# A nanobody on a charged face of a protein adenylyltransferase

A surface rich in glutamate, lysine and arginine is already well served by water. A binder that covers it must replace that solvation with salt bridges and hydrogen bonds, while finding nonpolar contact among the stems of charged side chains and a few hydrophobic residues. This was the problem posed to a nanobody (VHH) by a patch of helices and loops on a protein adenylyltransferase. All structures here were modelled, and every verdict on binding is a prediction drawn from them, not a measurement.

Target sequence: MKRLEEIQEILRQKKPILREKFKVKEIGIFGSFVRGEEKDTSDLDILVELERPVGLIKFVGLQNYLSDELGEKVDLVTKSALKPRIKKNILSEVVYI

Starting nanobody: QVQLVESGGGLVQAGGSLRLSCAASGFTSSGYLRRWYRQAPGKEREWVAAINMRGGNTYYADSVKGRFTISRDNAKNTVYLQMNSLKPEDTAVYYCNVFLLDNNYGGKDYWGQGTQVTVSA

Co-folded model of the target and the binder:
Amino acid sequence: MKRLEEIQEILRQKKPILREKFKVKEIGIFGSFVRGEEKDTSDLDILVELERPVGLIKFVGLQNYLSDELGEKVDLVTKSALKPRIKKNILSEVVYI
Amino acid sequence: QVQLVESGGGLVQAGGSLRLSCAASGFTSSGYLRRWYRQAPGKEREWVAAINMRGGNTYYADSVKGRFTISRDNAKNTVYLQMNSLKPEDTAVYYCNVFLLDNNYGGKDYWGQGTQVTVSA
Repeated sequence: MKRLEEIQEILRQKKPILREKFKVKEIGIFGSFVRGEEKDTSDLDILVELERPVGLIKFVGLQNYLSDELGEKVDLVTKSALKPRIKKNILSEVVYI
Repeated sequence: QVQLVESGGGLVQAGGSLRLSCAASGFTSSGYLRRWYRQAPGKEREWVAAINMRGGNTYYADSVKGRFTISRDNAKNTVYLQMNSLKPEDTAVYYCNVFLLDNNYGGKDYWGQGTQVTVSA
């Protein structure tokens, strides 16, 4: 639960780099870290919206960058990749930066 | 084997200062984000500050901004927490933390045993 404040602070400071280098329009946290249910093995779920579609290499590069900066194993998901059935639940809990 | 050892806690009056240390060993190629957490009696553990040992970037919880300063000594694999203008609400056990990725088992947090900070009115 208290890790959420840390993650938010780091992402807030990194937001200019995310916009400029990685073309991130919007970024948010969802899943177990937002619900306070995270365990030692939990991935940090990050939702992004990019200015344009990117290839796999750039996507993995962003995921690795976030993992390194946050000190957590990041599971990066784009808004467009969300299936309709789960999208409503994710969007209802996401904490945008 | 990973070890984190905190020191520097104690009893201090409100308005006073303390400096905590966390010496780390057993890892050198990952775990660059070092963190301080604290836990007051009857409360959940809460994040206090973090530093990236590689780039030196620092991060603070709102409750301590302007009063606490985190710093590093990479040669000693040690981080420090300078706590100024202490308030009774800063009373807690302070823990040092690192998160290390493990390819076989995901990632794992490592914690020190903690150091007690008590701030009297």

Residues are numbered sequentially along each chain, not by an antibody scheme. At the start, the binder's Trp47 and Tyr59 lay along the target helix bearing Glu5 to Gln13, while its Arg35 bridged to target Glu6 and Glu72. In CDR3, Phe99 and Leu101 covered the target's Gly71–Lys73 loop, and Asp109 paired with target Arg3. Each round edited the current lead, initially this design, and edits were carried forward only if the variant ranked better.

## The Leu70–Lys73 stretch and the neighbouring target helix

Round 1 combined Tyr59→Ile, Phe99→Tyr and Leu101→Val, and predicted affinity fell. Tyr59 of CDR2 had rested on target Glu9, Ile10 and Gln13, and the other two on the target loop. With both patches altered and no reliable pose for the variant, the loss could not be assigned to one edit.

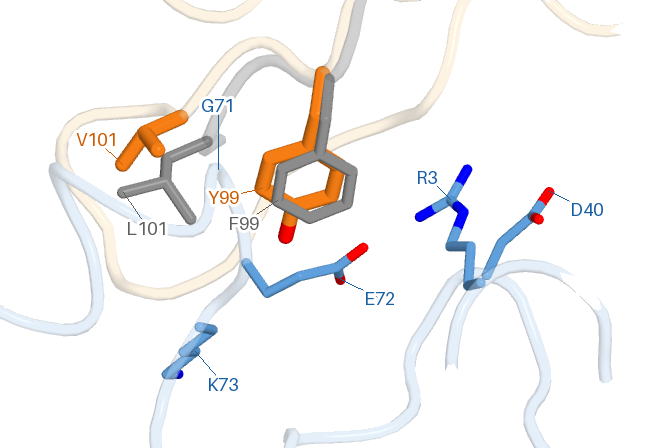
Phe99→Tyr and Leu101→Val laid onto the earlier pose near target Gly71, Glu72 and Lys73, with old side chains gray, new ones orange and target residues blue. The close-ups each come from a single predicted structure, whose polar contacts are dashed; some don't hold up in repeat predictions, and the text doesn't count them.

In round 2, Leu33→Ile ranked worse. The CDR1 leucine had leaned against target Leu70. Moving the branch toward the backbone may have spoiled that fit, although the variant could not be placed with confidence.

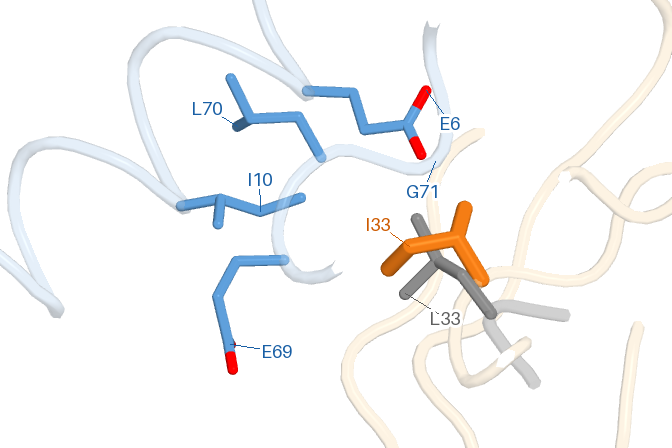
Leu33→Ile beside target Ile10, Leu70 and Gly71.

Phe99→Leu, in round 3, was predicted to diminish binding greatly. The ring had covered target Gly71 and Glu72. No dependable pose emerged, but leucine plausibly offered less surface with no polar interaction in return.

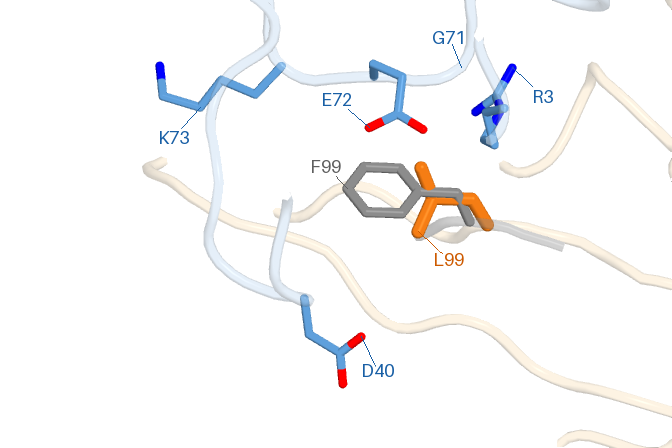
Phe99→Leu near target Gly71, Glu72 and Lys73.

Round 4 paired Arg54→Tyr with Tyr59→Ile, and computed binding went down sharply. Arg54 had only grazed target Asp68, whereas Tyr59 had lain along the helix. The lost ring was thus the likelier cause, though neither edit was isolated and the new geometry was uncertain.

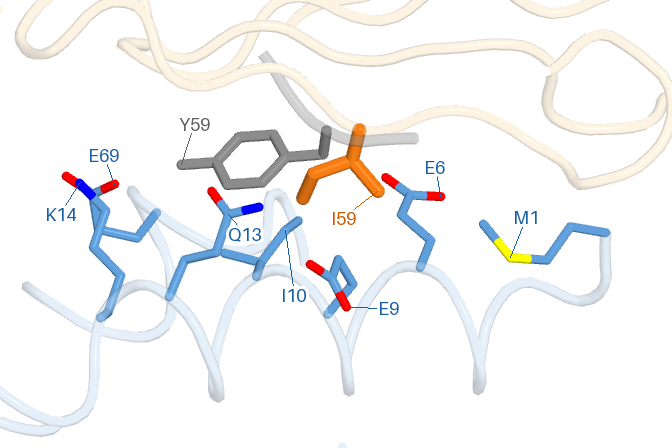
Tyr59→Ile by target Glu9, Ile10 and Gln13.

With Phe99→Arg and Leu101→Phe in round 5, predicted affinity rose. Arg99 still lay against target Glu72 but added a salt bridge to it and a hydrogen bond to the backbone of target Asp40, despite the nearby positive charge of target Arg3. Where Leu101 had met only target Lys73, Phe101 also covered target Ser67, Gly71 and Glu72. Charge pairing, broader packing or both could explain the gain, and the variant became the current lead.

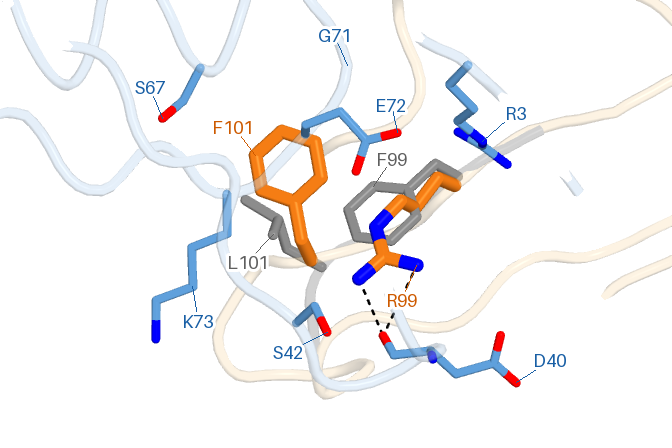
Phe99→Arg and Leu101→Phe among target Asp40, Ser67, Gly71, Glu72 and Lys73.

Round 6 tried Leu33→Ile, Arg99→Tyr and Phe101→Gln, and the modelled interface deteriorated badly. Tyr99 spread over the target loop without arginine's salt bridge, and Gln101 left that loop for target Asn64. Position 33 kept target Gly71 but lost target Ile10 and Leu70, so ionic and nonpolar contacts disappeared together.

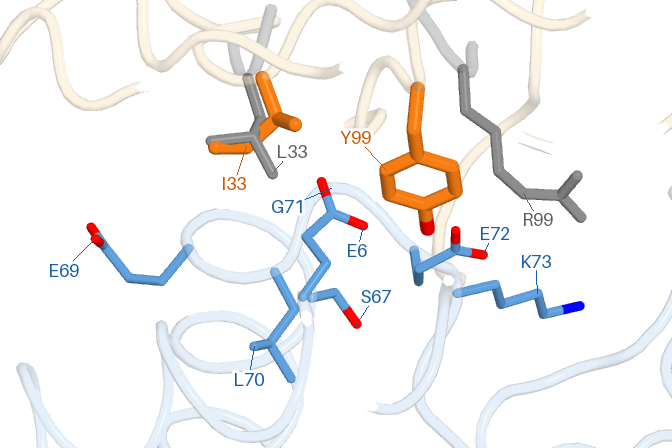
Arg99→Tyr and Leu33→Ile with target Ser67 and Leu70 through Lys73.

Phe101→Thr left predicted affinity about level in round 7. Threonine touched only target Glu72, and binder Arg35 lost its hydrogen bond to the backbone of target Gly71. The ring's broad coverage therefore seemed dispensable, pointing to Arg99 as the larger contributor in round 5. The current lead kept Phe101.

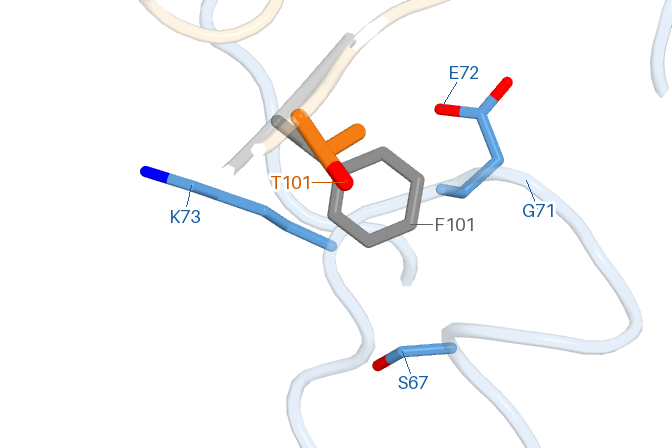
Phe101→Thr beside target Ser67, Gly71, Glu72 and Lys73.

In round 8, Tyr59→Phe with Phe101→Glu ranked far worse. Phe59 retained the helix contacts, but Glu101 found no stable partner, and binder Arg35 again lost its bond to target Gly71. A carboxylate near target Glu72 may have been repelled, although the missing hydroxyl at position 59 could also have mattered.

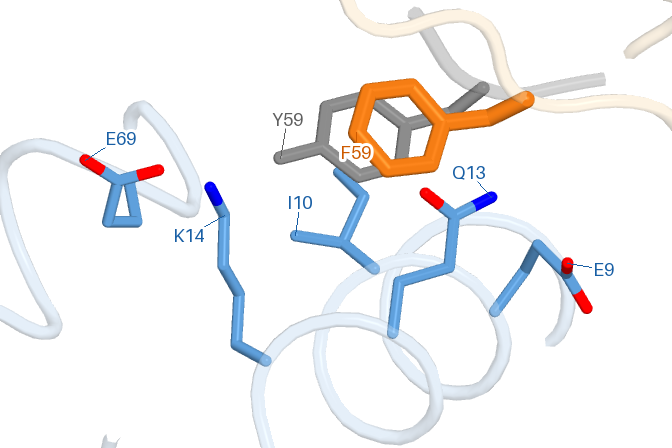
Tyr59→Phe against target Glu9, Ile10 and Gln13.

## CDR3 beside target Arg3 and Asp40

Asn97→Arg and Gly107→Pro came together in round 9, and predicted affinity fell steeply. The original residues had merely brushed target Arg3 and Asp40, respectively. Repulsion between arginines and a stiffened CDR3 were both possible, but there was no trustworthy pose to distinguish them.

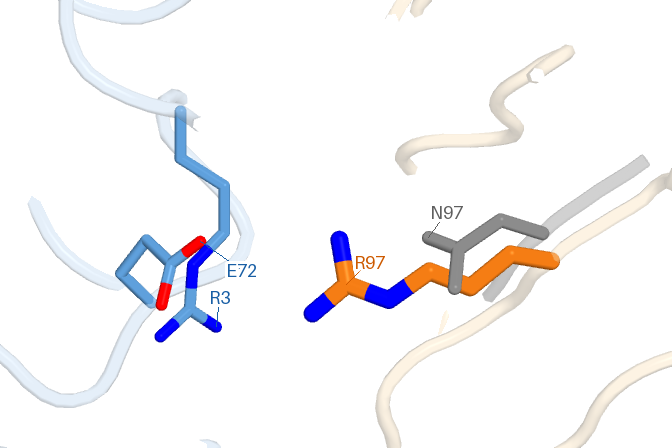
Asn97→Arg near target Arg3 and Glu72.

Round 10 made the single edit Gly106→Ser, which was predicted to boost binding. Neither residue held a lasting contact with the target. Elsewhere, binder Arg99 gained a salt bridge to target Asp40, and binder Tyr105 settled on target Lys73. Hydrogen bonds were lost from binder Arg35 to the backbone of target Leu70 and Gly71, and from binder Tyr37 to target Glu6. Serine, being less flexible than glycine, may have acted through the shape of CDR3. It was carried forward.

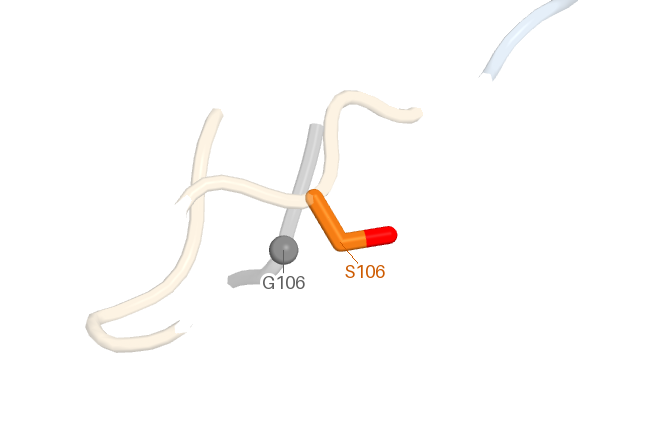
Gly106→Ser, with no target residue close enough to be drawn.

## The target helix from Glu6 to Gln13

Round 11 introduced Leu33→Ile, Ala50→Ser and Tyr105→Arg, and computed binding went up. Ala50 of CDR2 had scarcely reached target Glu6, whereas serine lay against it and formed a hydrogen bond, a natural role for a hydroxyl beside a carboxylate. Ile33 rested on target Leu70, which Leu33 by then only skimmed, and Arg105 gave up the contact with target Lys73. Since Leu33→Ile alone had ranked worse earlier, Ser50 was an attractive but unproven explanation. All three edits entered the current lead.

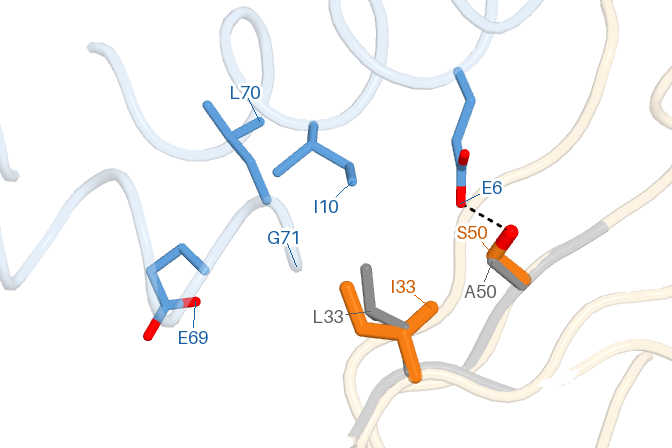
Leu33→Ile and Ala50→Ser with target Glu6, Ile10 and Leu70.

Tyr59→Phe, alone in round 12, ranked worse. The ring still covered the same helix residues, and the differences lay elsewhere. Binder Asn52 gained hydrogen bonds to the target backbone at Asp68 and Glu69. Binder Arg99 shifted its backbone partner from target Asp40 to Gly71 and stopped packing against target Glu72, while binder Asp109 lost its bridge to target Arg3. The local contacts did not explain why the hydroxyl mattered.

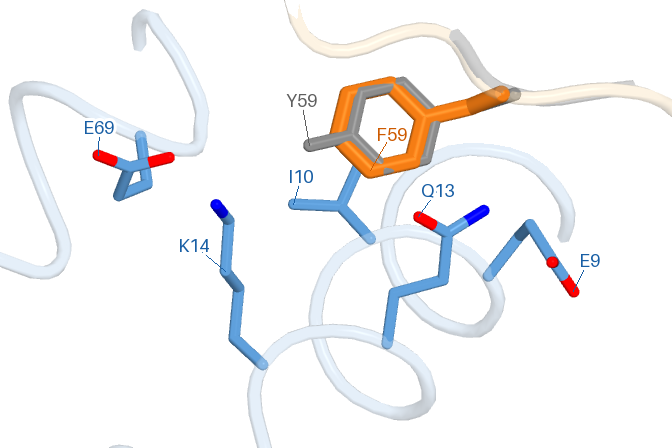
Tyr59→Phe among target Glu9, Ile10, Gln13, Lys14 and Glu69.

## CDR3 and the target's Asp40 and Glu72

In round 13, Gly107→Asp sent computed binding far down. Both residues only grazed target Asp40, so the contacts offered no clear cause. An added negative charge beside that carboxylate, or the loss of glycine's backbone freedom, might have been responsible.

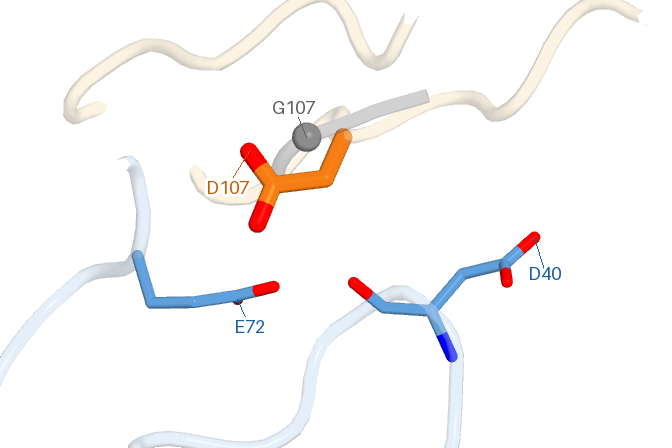
Gly107→Asp near target Asp40 and Glu72.

Round 14 brought Arg99→Glu, Phe101→Tyr and Ser106→Arg, and the modelled interface deteriorated severely. The nanobody adopted a different pose, with Glu99 bridging to target Arg12, Tyr101 meeting target Gln8, Val95 and Tyr96, and Arg106 pairing with target Glu26. Reversing the charge that had engaged target Asp40 and Glu72 probably disfavoured the original placement, and the new contacts did not compensate.

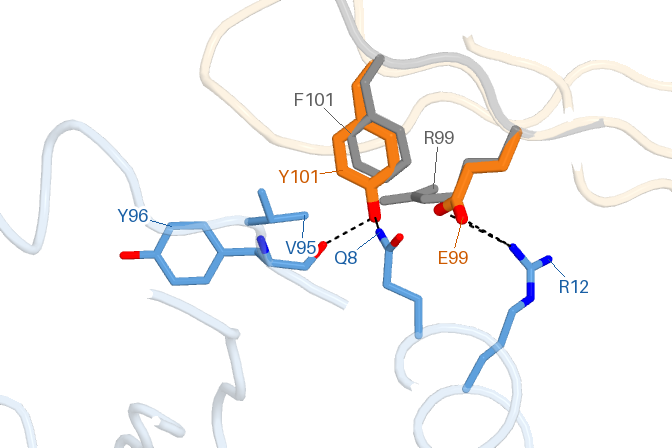
Arg99→Glu and Phe101→Tyr, with the old binder laid onto the new pose, near target Gln8, Arg12, Val95 and Tyr96.

After Arg99→Ile and Gly107→Glu in round 15, predicted affinity fell heavily. The pose was unresolved, but isoleucine could not have replaced arginine's salt bridges, and glutamate added an acid at a position that had bordered target Asp40.

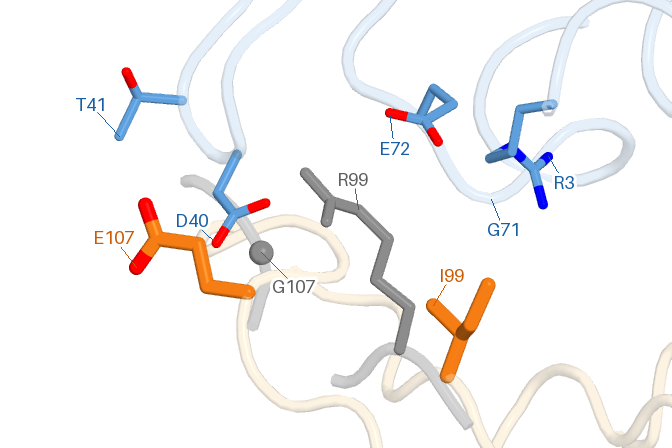
Arg99→Ile and Gly107→Glu by target Arg3, Asp40 and Glu72.

Asp109→Glu, the edit of round 16, was predicted to diminish binding. Glutamate kept the bridge to target Arg3 and no longer lay close to target Asp40, while binder Glu44 gained a bridge to target Lys2. These apparently favourable changes left the result unexplained.

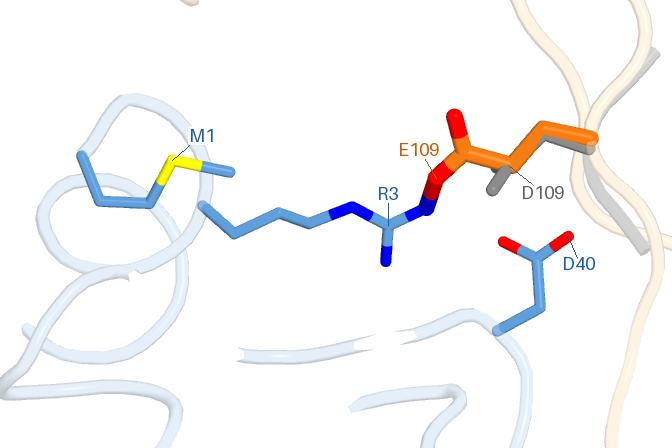
Asp109→Glu with target Met1, Arg3 and Asp40.

## CDR2 along the target helix

In round 17, Tyr59→Ala ranked far worse. A methyl group could hardly span target Glu9, Ile10 and Gln13 as the ring had, and no convincing pose was found. Set beside the milder loss with phenylalanine, this suggested that the ring itself provided important packing.

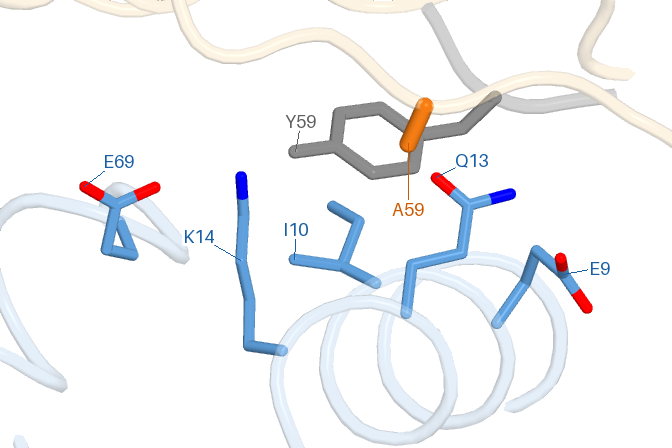
Tyr59→Ala opposite target Glu9, Ile10 and Gln13.

Round 18 joined Thr58→Val to Tyr59→Arg, and computed binding went down by a wide margin. Thr58 had bonded to target Gln13 through its backbone, which valine could in principle also do. The variant had no secure placement, but a positive charge near target Glu9 seemed a poor substitute for the ring.

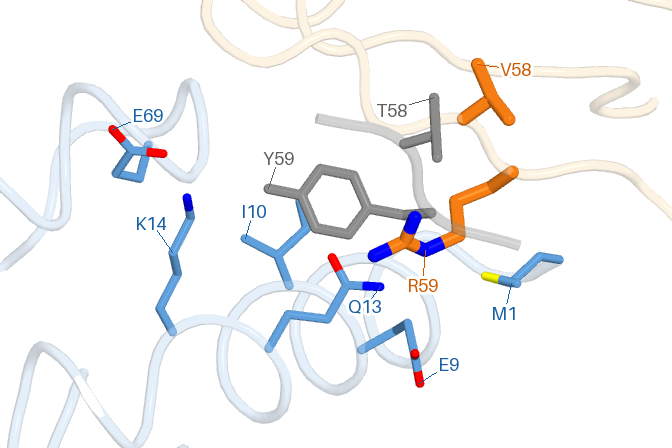
Tyr59→Arg and Thr58→Val beside target Glu9, Ile10 and Gln13.

Ser50→Leu, Tyr59→Leu and Phe101→Asn, in round 19, were predicted to diminish binding drastically. They removed the hydroxyl bonded to target Glu6 and the rings lying on the target helix and loop. Leucine may also have crowded that glutamate, but without a credible pose the effects could not be separated.

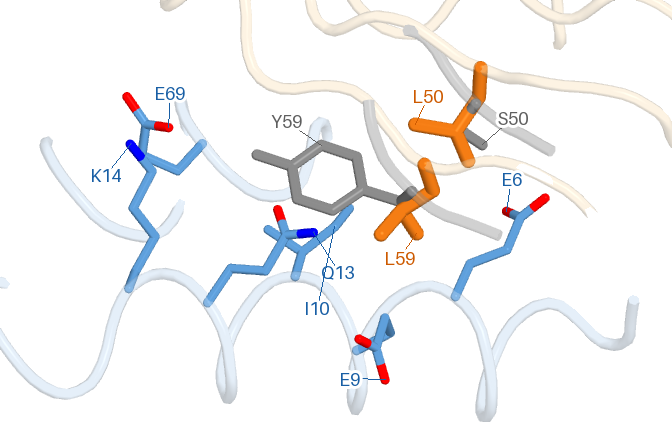
Tyr59→Leu and Ser50→Leu near target Glu6, Glu9, Ile10 and Gln13.

## The interface as a whole

The best design was that of round 11, which carried Leu33→Ile, Ala50→Ser, Phe99→Arg, Leu101→Phe, Tyr105→Arg and Gly106→Ser. It ranked far better than the start, and its interface was predicted with confidence.

Final nanobody: QVQLVESGGGLVQAGGSLRLSCAASGFTSSGYIRRWYRQAPGKEREWVASINMRGGNTYYADSVKGRFTISRDNAKNTVYLQMNSLKPEDTAVYYCNVRLFDNNRSGKDYWGQGTQVTVSA

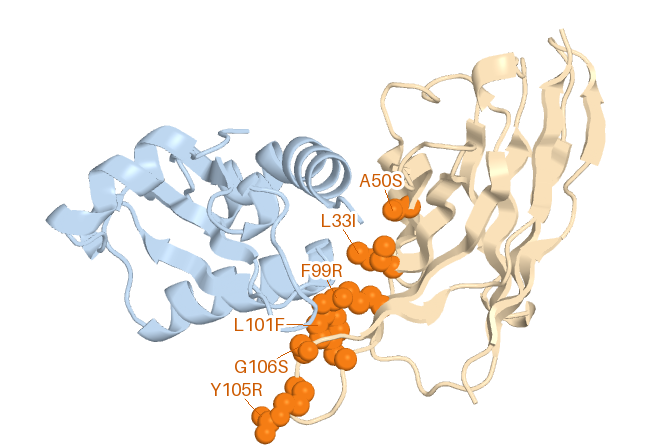
The final complex, with the target pale blue, the binder pale orange and side chains that differ from the start as orange spheres.

The predictions favoured two anchors on the binder: tyrosine at 59, lying across target Glu9, Ile10 and Gln13, and arginine at 99, bridging target Asp40 and Glu72. Every variant that replaced either ranked worse. Less firmly, they supported a small hydrogen-bond donor at 50 for target Glu6 and an aliphatic residue at 33 for target Leu70. They preferred serine to glycine at 106 and aspartate to glutamate at 109, while position 101 accepted phenylalanine or threonine. The binder's Arg35, Trp47, Asp62 and Lys65 also engaged the helix, and its Tyr37 and Trp111 covered target Met1, but none of these was varied.

The models disfavoured losing the ring at 59, replacing Gly107 and adding acidic side chains to CDR3 near target Asp40 and Glu72, although several of those edits were seen only in combination.